Notes on a minibinder for an HPt domain

The surface covered by the binder was a mostly helical face of an HPt domain-containing protein from Pseudomonadota, with a methionine- and leucine-rich center and a charged rim. A 65-residue minibinder lay against it with two helices. All structures and binding outcomes here were computed rather than measured.

Target: MIKPFILDKSVILERLGGDEEIYSMMLDMFLQDVDNNCAALQAAAASGDQALLQREAHTVKGLLATFSDDAGAAVAFTLEQQARAGRQAEAASLVTAVVARIGEVAGVLRGQSGG

Starting binder: MADDDDDDESEDREEEEEFRQELIRELLRELKRELKEMKRNGNSSEAFEDVAYLFGELIEIQAAQ

In silico complex, binder last:
């Protein structure tokens, strides 16, 4: 069980030099692509295309790290490494975890945006 | 013994930190430019990958201290 995602906007903004516009655009980018990133991970795992799965996992790792989700990024990194190693069963299990984590982060980000 | 600021290591550290901060500002500028291009042209795979790459470099530089 990995730690719940907790958004700390101040830490993220410090990383971005205090630029609220960058933060807003990154938030929009993440939320617009949630379904696509999840579908891409699932399709890559189902196809058995190891290189595609590795690439999609790498992208999601960066997205989760953007919002300081270190725990989520670590799961995506593990998925990336298992895909690189050709460990299909381990990778498939991790896809489920990463998809769930993307949804959790998206839910938190939408709540901040709505309230 | 008065240890005033004649320490070359202290001066080098200040120059390294200013260089790091200029790199960070440059990466942020590039990141912002890419995000604006992405909004203007719609979300494309290439623009998305460029943003992720730039952000990764930003994290690495900041982690290097």
């Amino acid at each position: 069980m990995i730690k719940p995602f907790i958004l700390d906007k101040s830490v993220i903004l410090e990383r971005l030099g205090g630029d609220e516009e960058i933060y807003s655009m990154m938030l929009d980018m993440f939320l617009q692509d949630v379904d696509n990133n999840c579908a891409a991970l699932q399709a890559a795992a189902a196809s058995g295309d190891q290189a595609l799965l590795q690439r999609e996992a790498h992208t999601v790792k960066g997205l989760l790290a953007t919002f300081s989700d270190d725990a989520g990024a670590a799961v995506a990194f593990t998925l990336e490494q298992q895909a690189r190693a050709g460990r299909q069963a381990e990778a498939a299990s991790l896809v489920t975890a990463v998809v769930a984590r993307i949804g959790e982060v998206a839910g938190v980000l939408r709540g901040q945006s709505g309230g | 013994m008065a240890d005033d600021d004649d320490d070359d290591e202290s001066e080098d550290r200040e120059e390294e930190e200013e260089f790091r901060q200029e790199l960070i500002r440059e990466l942020l500028r590039e990141l912002k430019r890419e995000l604006k291009e992405m909004k203007r042209n719609g979300n494309s795979s290439e623009a998305f990958e460029d943003v992720a790459y730039l952000f990764g470099e930003l994290i690495e530089i900041q982690a290097a201290q």

Every edit was to the binder. Each mutant was built on and compared with the template, the best design up to that point.

The first mutant was K32->Q/F55->I. K32, on helix 1, formed salt bridges with target D19 and E21, while F55, on helix 2, rested on target L16, M26, A65 and T66. The pair was computed to be strongly unfavorable. No reliable binding pose emerged. Losing the charge pairing, the ring's bulk or both could have been responsible.

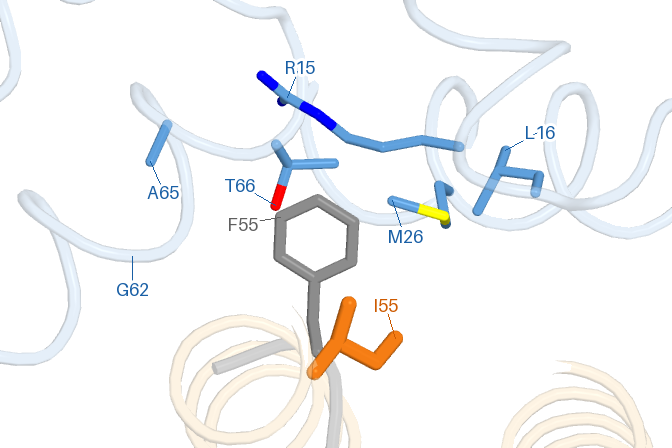
F55->I overlaid on the template's pose near target L16, M26, A65 and T66, with the old side chain gray, the new one orange and target residues blue. These views use one predicted model apiece and draw its polar contacts as dashes; the discussion ignores those that don't recur across predictions.

In L35->I/N43->F/I59->V/Q62->N, the old L35 sat against target I22, M25 and M26, and Q62 hydrogen-bonded to the backbone of target R15. Loop residue N43 and helix 2 residue I59 only grazed the target. This combination came out unfavorable, and its placement was uncertain. Branching near the backbone at 35 or a shorter reach at 62 may have spoiled the fit, but neither was tested alone.

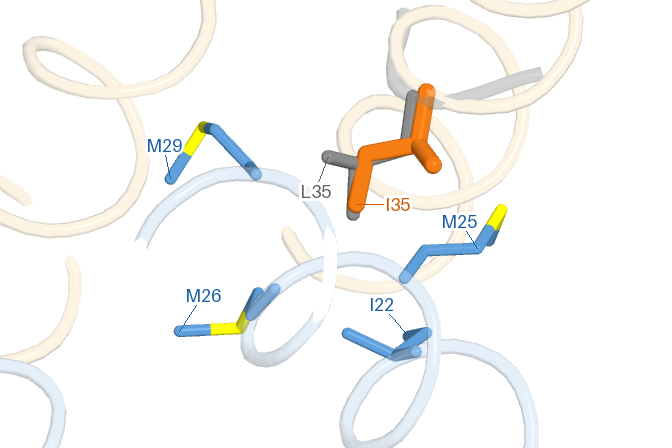
L35->I overlaid on the template's pose beside target I22, M25 and M26.

F48->I/L58->V shrank two helix 2 residues. F48 lay on target M29 and L63, and L58 brushed target R15 and L16. The calculation was strongly unfavorable and gave no dependable pose. The ring was the likelier loss, since it had the more substantial contacts.

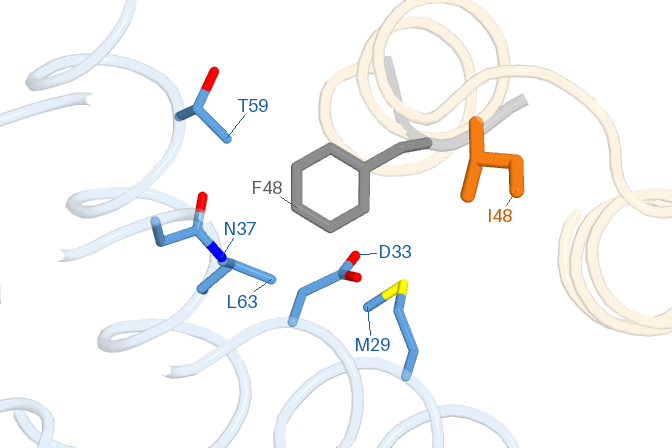
F48->I overlaid on the template's pose near target M29 and L63.

S45->R replaced a helix 2 serine that had no consistent contact with the target. It was computed to be favorable, and the mutant became the template. The arginine formed a salt bridge with target E56, hydrogen-bonded to N37 and leaned on T59. Its length and charge apparently brought a polar patch within reach.

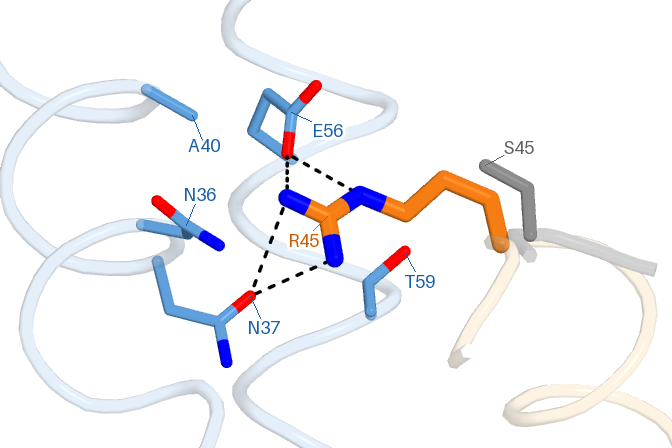
S45->R by target N37, E56 and T59, with the old binder overlaid on the new pose.

L28->F/R45->H exchanged that arginine along with a helix 1 leucine that touched target L16 and I22. The result was strongly unfavorable, with no trustworthy pose. Histidine, shorter and mostly neutral, probably could not keep the salt bridge, though the added bulk at 28 may also have hurt.

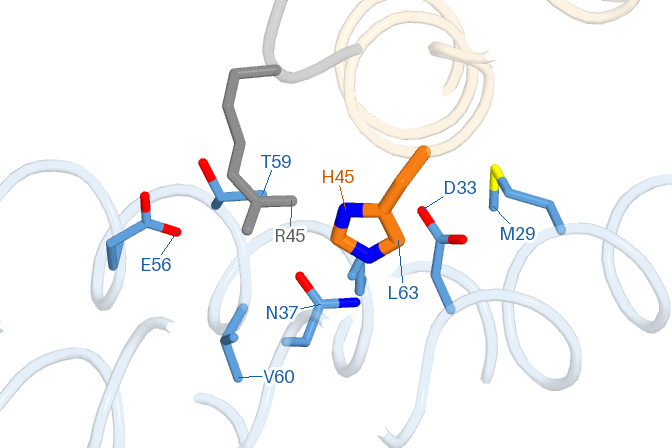
R45->H overlaid on the template's pose near target N37, E56 and T59.

E49->Q neutralized a helix 2 glutamate that only skimmed target H58. The edit was computed to be neutral and was not kept. The glutamine settled against target R55, suggesting that this rim position accepted either polar side chain.

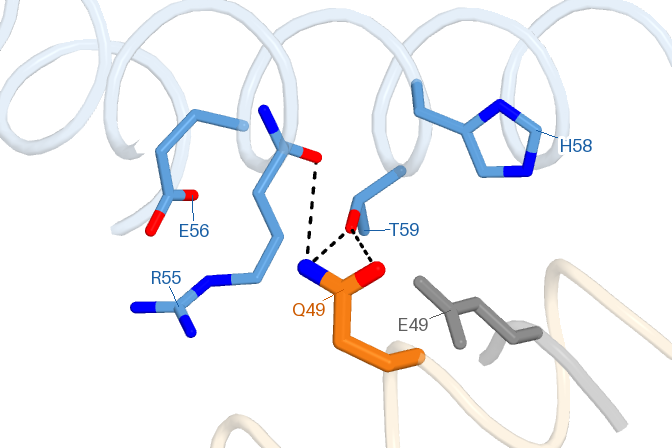
E49->Q near target R55 and H58.

A52->L/F55->I altered neighboring turns of helix 2. A52 scarcely reached target G62, and F55 now contacted target L16, M26 and T66. Together the edits were computed to be strongly favorable, giving a new template. L52 pressed against target T59 and L63, while I55 kept M26 and T66 but left L16. Leucine plausibly filled space that alanine had left empty. F55->I had also been in the unfavorable first mutant, so it could not be judged apart from its neighbors.

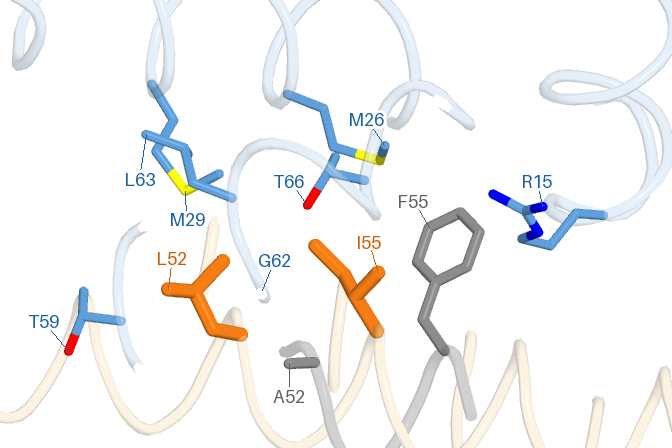
F55->I and A52->L against target M26, T59, L63 and T66.

F48->W enlarged a ring that by then touched target M29, D33, N37, T59 and L63. This proved unfavorable in the calculation, and the template stood. Tryptophan gained target F30 and a hydrogen bond to D33 but lost N37 and T59, and binder V51 came off target M29. In this setting the larger ring seemed to disturb more packing than it added.

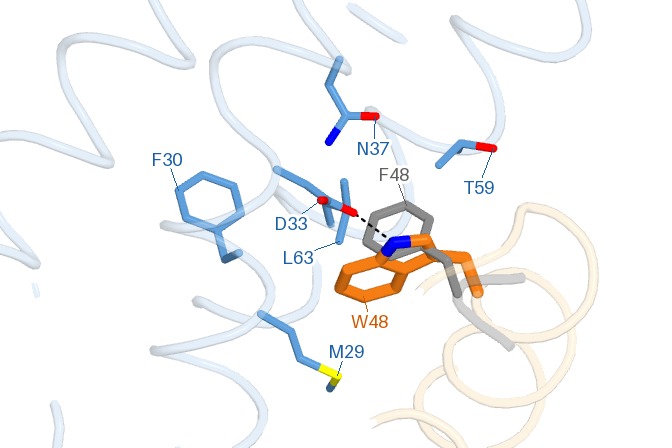
F48->W among target M29, F30, D33 and L63.

L28->K/K36->R/N43->S/F48->W combined the same ring edit with three others. L28 had touched target L16 and I22, K36 had rested on M25, and N43 now hydrogen-bonded to D33. The set was computed to be favorable, and all four edits entered the template.

K28 hydrogen-bonded to the backbone of target G17 and lay along D19 and I22. R36 added a salt bridge with target E21, and S43 kept the bond to D33. W48 again reached target F30 and bonded to D33, but this time also held M26 and T59. The basic residues probably suited the acidic rim, and the smaller serine may have made room for the ring, although no single edit could be credited.

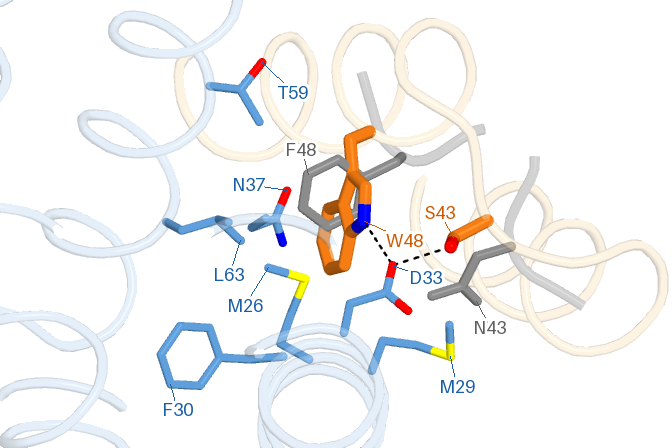
F48->W and N43->S near target M26, M29, F30, D33 and T59.

Q62->L removed a glutamine, late in helix 2, that now hydrogen-bonded to the backbone of target E14 and touched G17. The computed effect was negligible, so Q62 stayed. Leucine lay on target L16 and G17, perhaps making up in nonpolar contact for the lost bond.

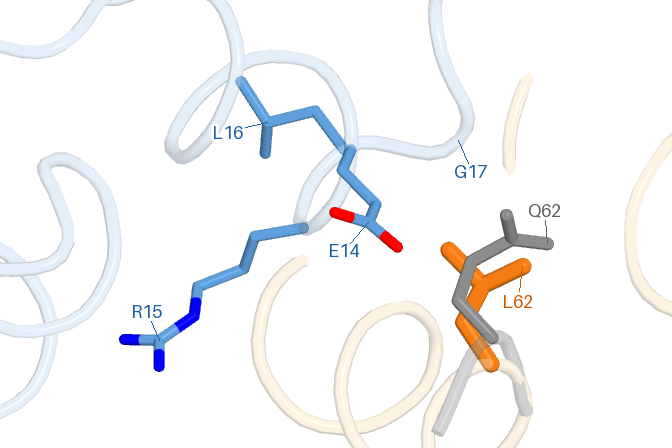
Q62->L near target E14, L16 and G17.

I59->E put an acid in place of an isoleucine resting on target R15. Predicted binding was essentially unchanged, and the edit was dropped. A salt bridge to R15 did form, but at the interface's edge it may only have repaid the cost of shedding water.

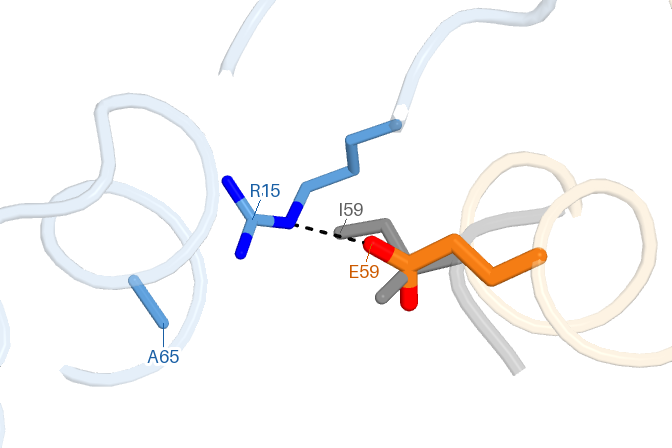
I59->E beside target R15 and A65.

L31->A/R45->K/L52->Y/I59->L spanned both helices. L31 contacted target I22, R45 paired with E56, L52 fitted against T59, G62 and L63, and I59 touched R15. The mutant was computed to be strongly unfavorable. K45 and L59 kept those partners, but A31 and Y52 barely met the target. Binder W48 also lost packing against target D33 and T59, and binder E49 lost a salt bridge with target R55. Alanine was likely too small and tyrosine too bulky, though their effects were not separated.

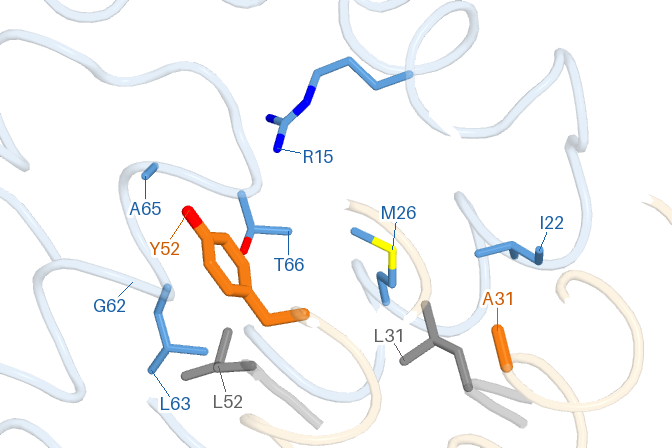
L52->Y and L31->A near target I22, G62, L63 and T66.

S10->G/I59->E involved a helix 1 serine with no lasting target contact and, again, the isoleucine on target R15. The calculation showed no real change, and neither edit was retained. G10 stayed clear of the target, and E59 once more paired with R15 to no evident benefit.

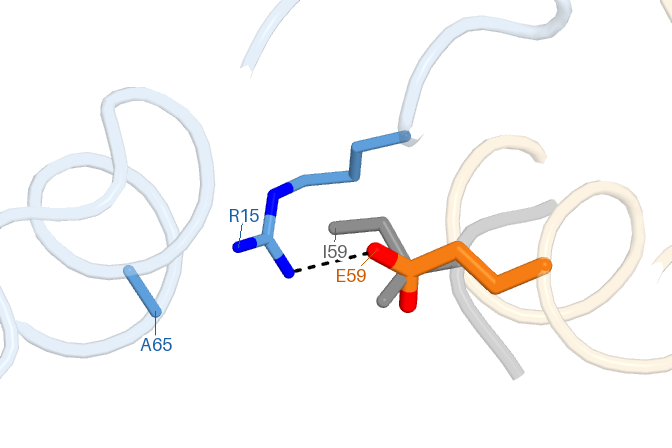
I59->E with target R15 and A65.

D7->L replaced an aspartate early in helix 1, away from the interface. It was computed to be neutral and was set aside. The leucine found no partner either, which probably explained the indifference.

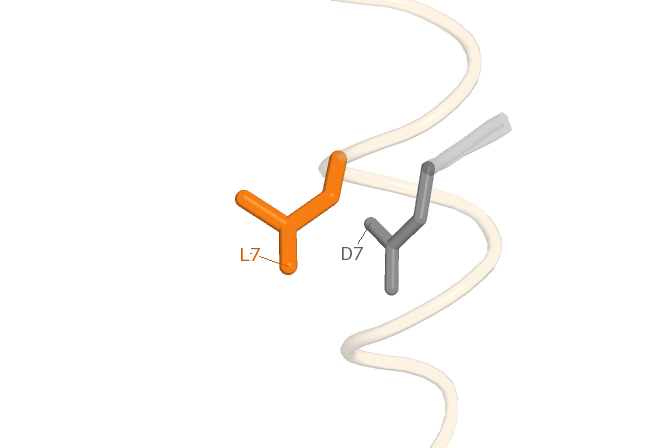
D7->L, with no target residue close enough to draw.

L31->M/L52->S/I55->L/L58->Y changed four nonpolar contacts: L31 on target I22, L52 on T59, G62 and L63, I55 on M26 and T66, and L58 on L16. The outcome was strongly unfavorable, and the binder could not be placed with confidence. A small polar serine at 52 plausibly left a gap, but the other edits may have contributed.

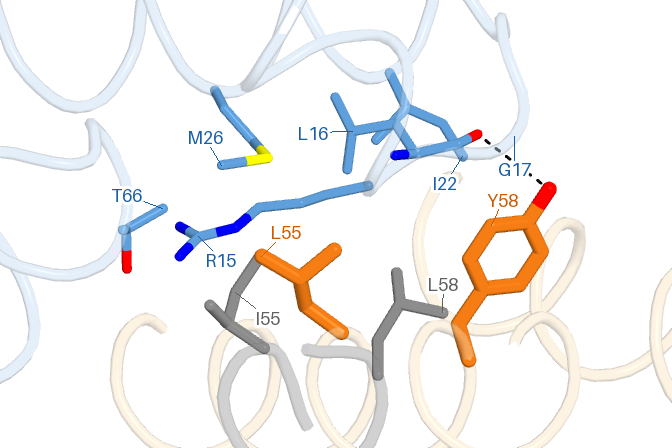
I55->L and L58->Y overlaid on the template's pose near target L16, M26 and T66.

L58->V/I59->V trimmed the residues lying on target L16 and R15, respectively. This was computed to make little difference, and the template was retained. V59 still touched R15, while V58 only brushed L16, which binder I55 now reached. The tolerance of V58 pointed to F48->I as the main problem in the third mutant, albeit on a different template.

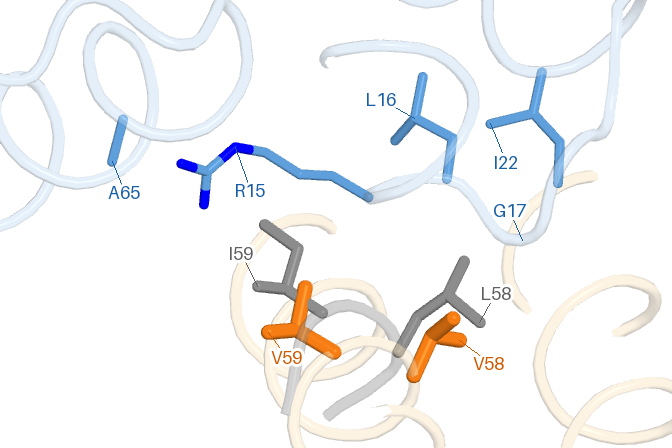
L58->V and I59->V near target R15, L16 and G17.

The best design overall was the ninth mutant, carrying L28->K/K36->R/N43->S/S45->R/F48->W/A52->L/F55->I. It was computed to be far more favorable than the starting binder, with a confidently modelled interface.

Final binder: MADDDDDDESEDREEEEEFRQELIRELKRELKRELREMKRNGSSREAWEDVLYLIGELIEIQAAQ

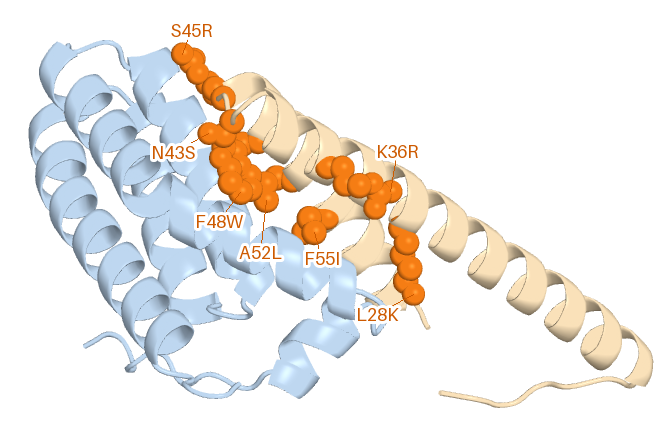
The final complex, with the target pale blue, the binder pale orange and side chains that differ from the start as orange spheres.

The predictions favored a closely fitted nonpolar core. Binder position 48 suited an aromatic ring over target M29 and L63, with tryptophan succeeding only alongside other edits. The best designs had leucine at 52 against target T59 and L63, isoleucine at 55 against M26 and T66, and leucines at 31 and 35 over I22, M25 and M26.

Around that core, the predictions favored arginine at 45 for target E56, basic residues at 28, 32 and 36 along the target's G17 to E21 stretch, and a hydrogen-bonding residue at 43 for D33. Only the arginine's benefit was isolated. Binder positions 7, 10, 49, 58, 59 and 62 each tolerated some change without gain. The edits to avoid, all seen only in combinations, were those that removed the ring at 48, shrank 31, put serine or tyrosine at 52, or gave up the charge at 32 or 45.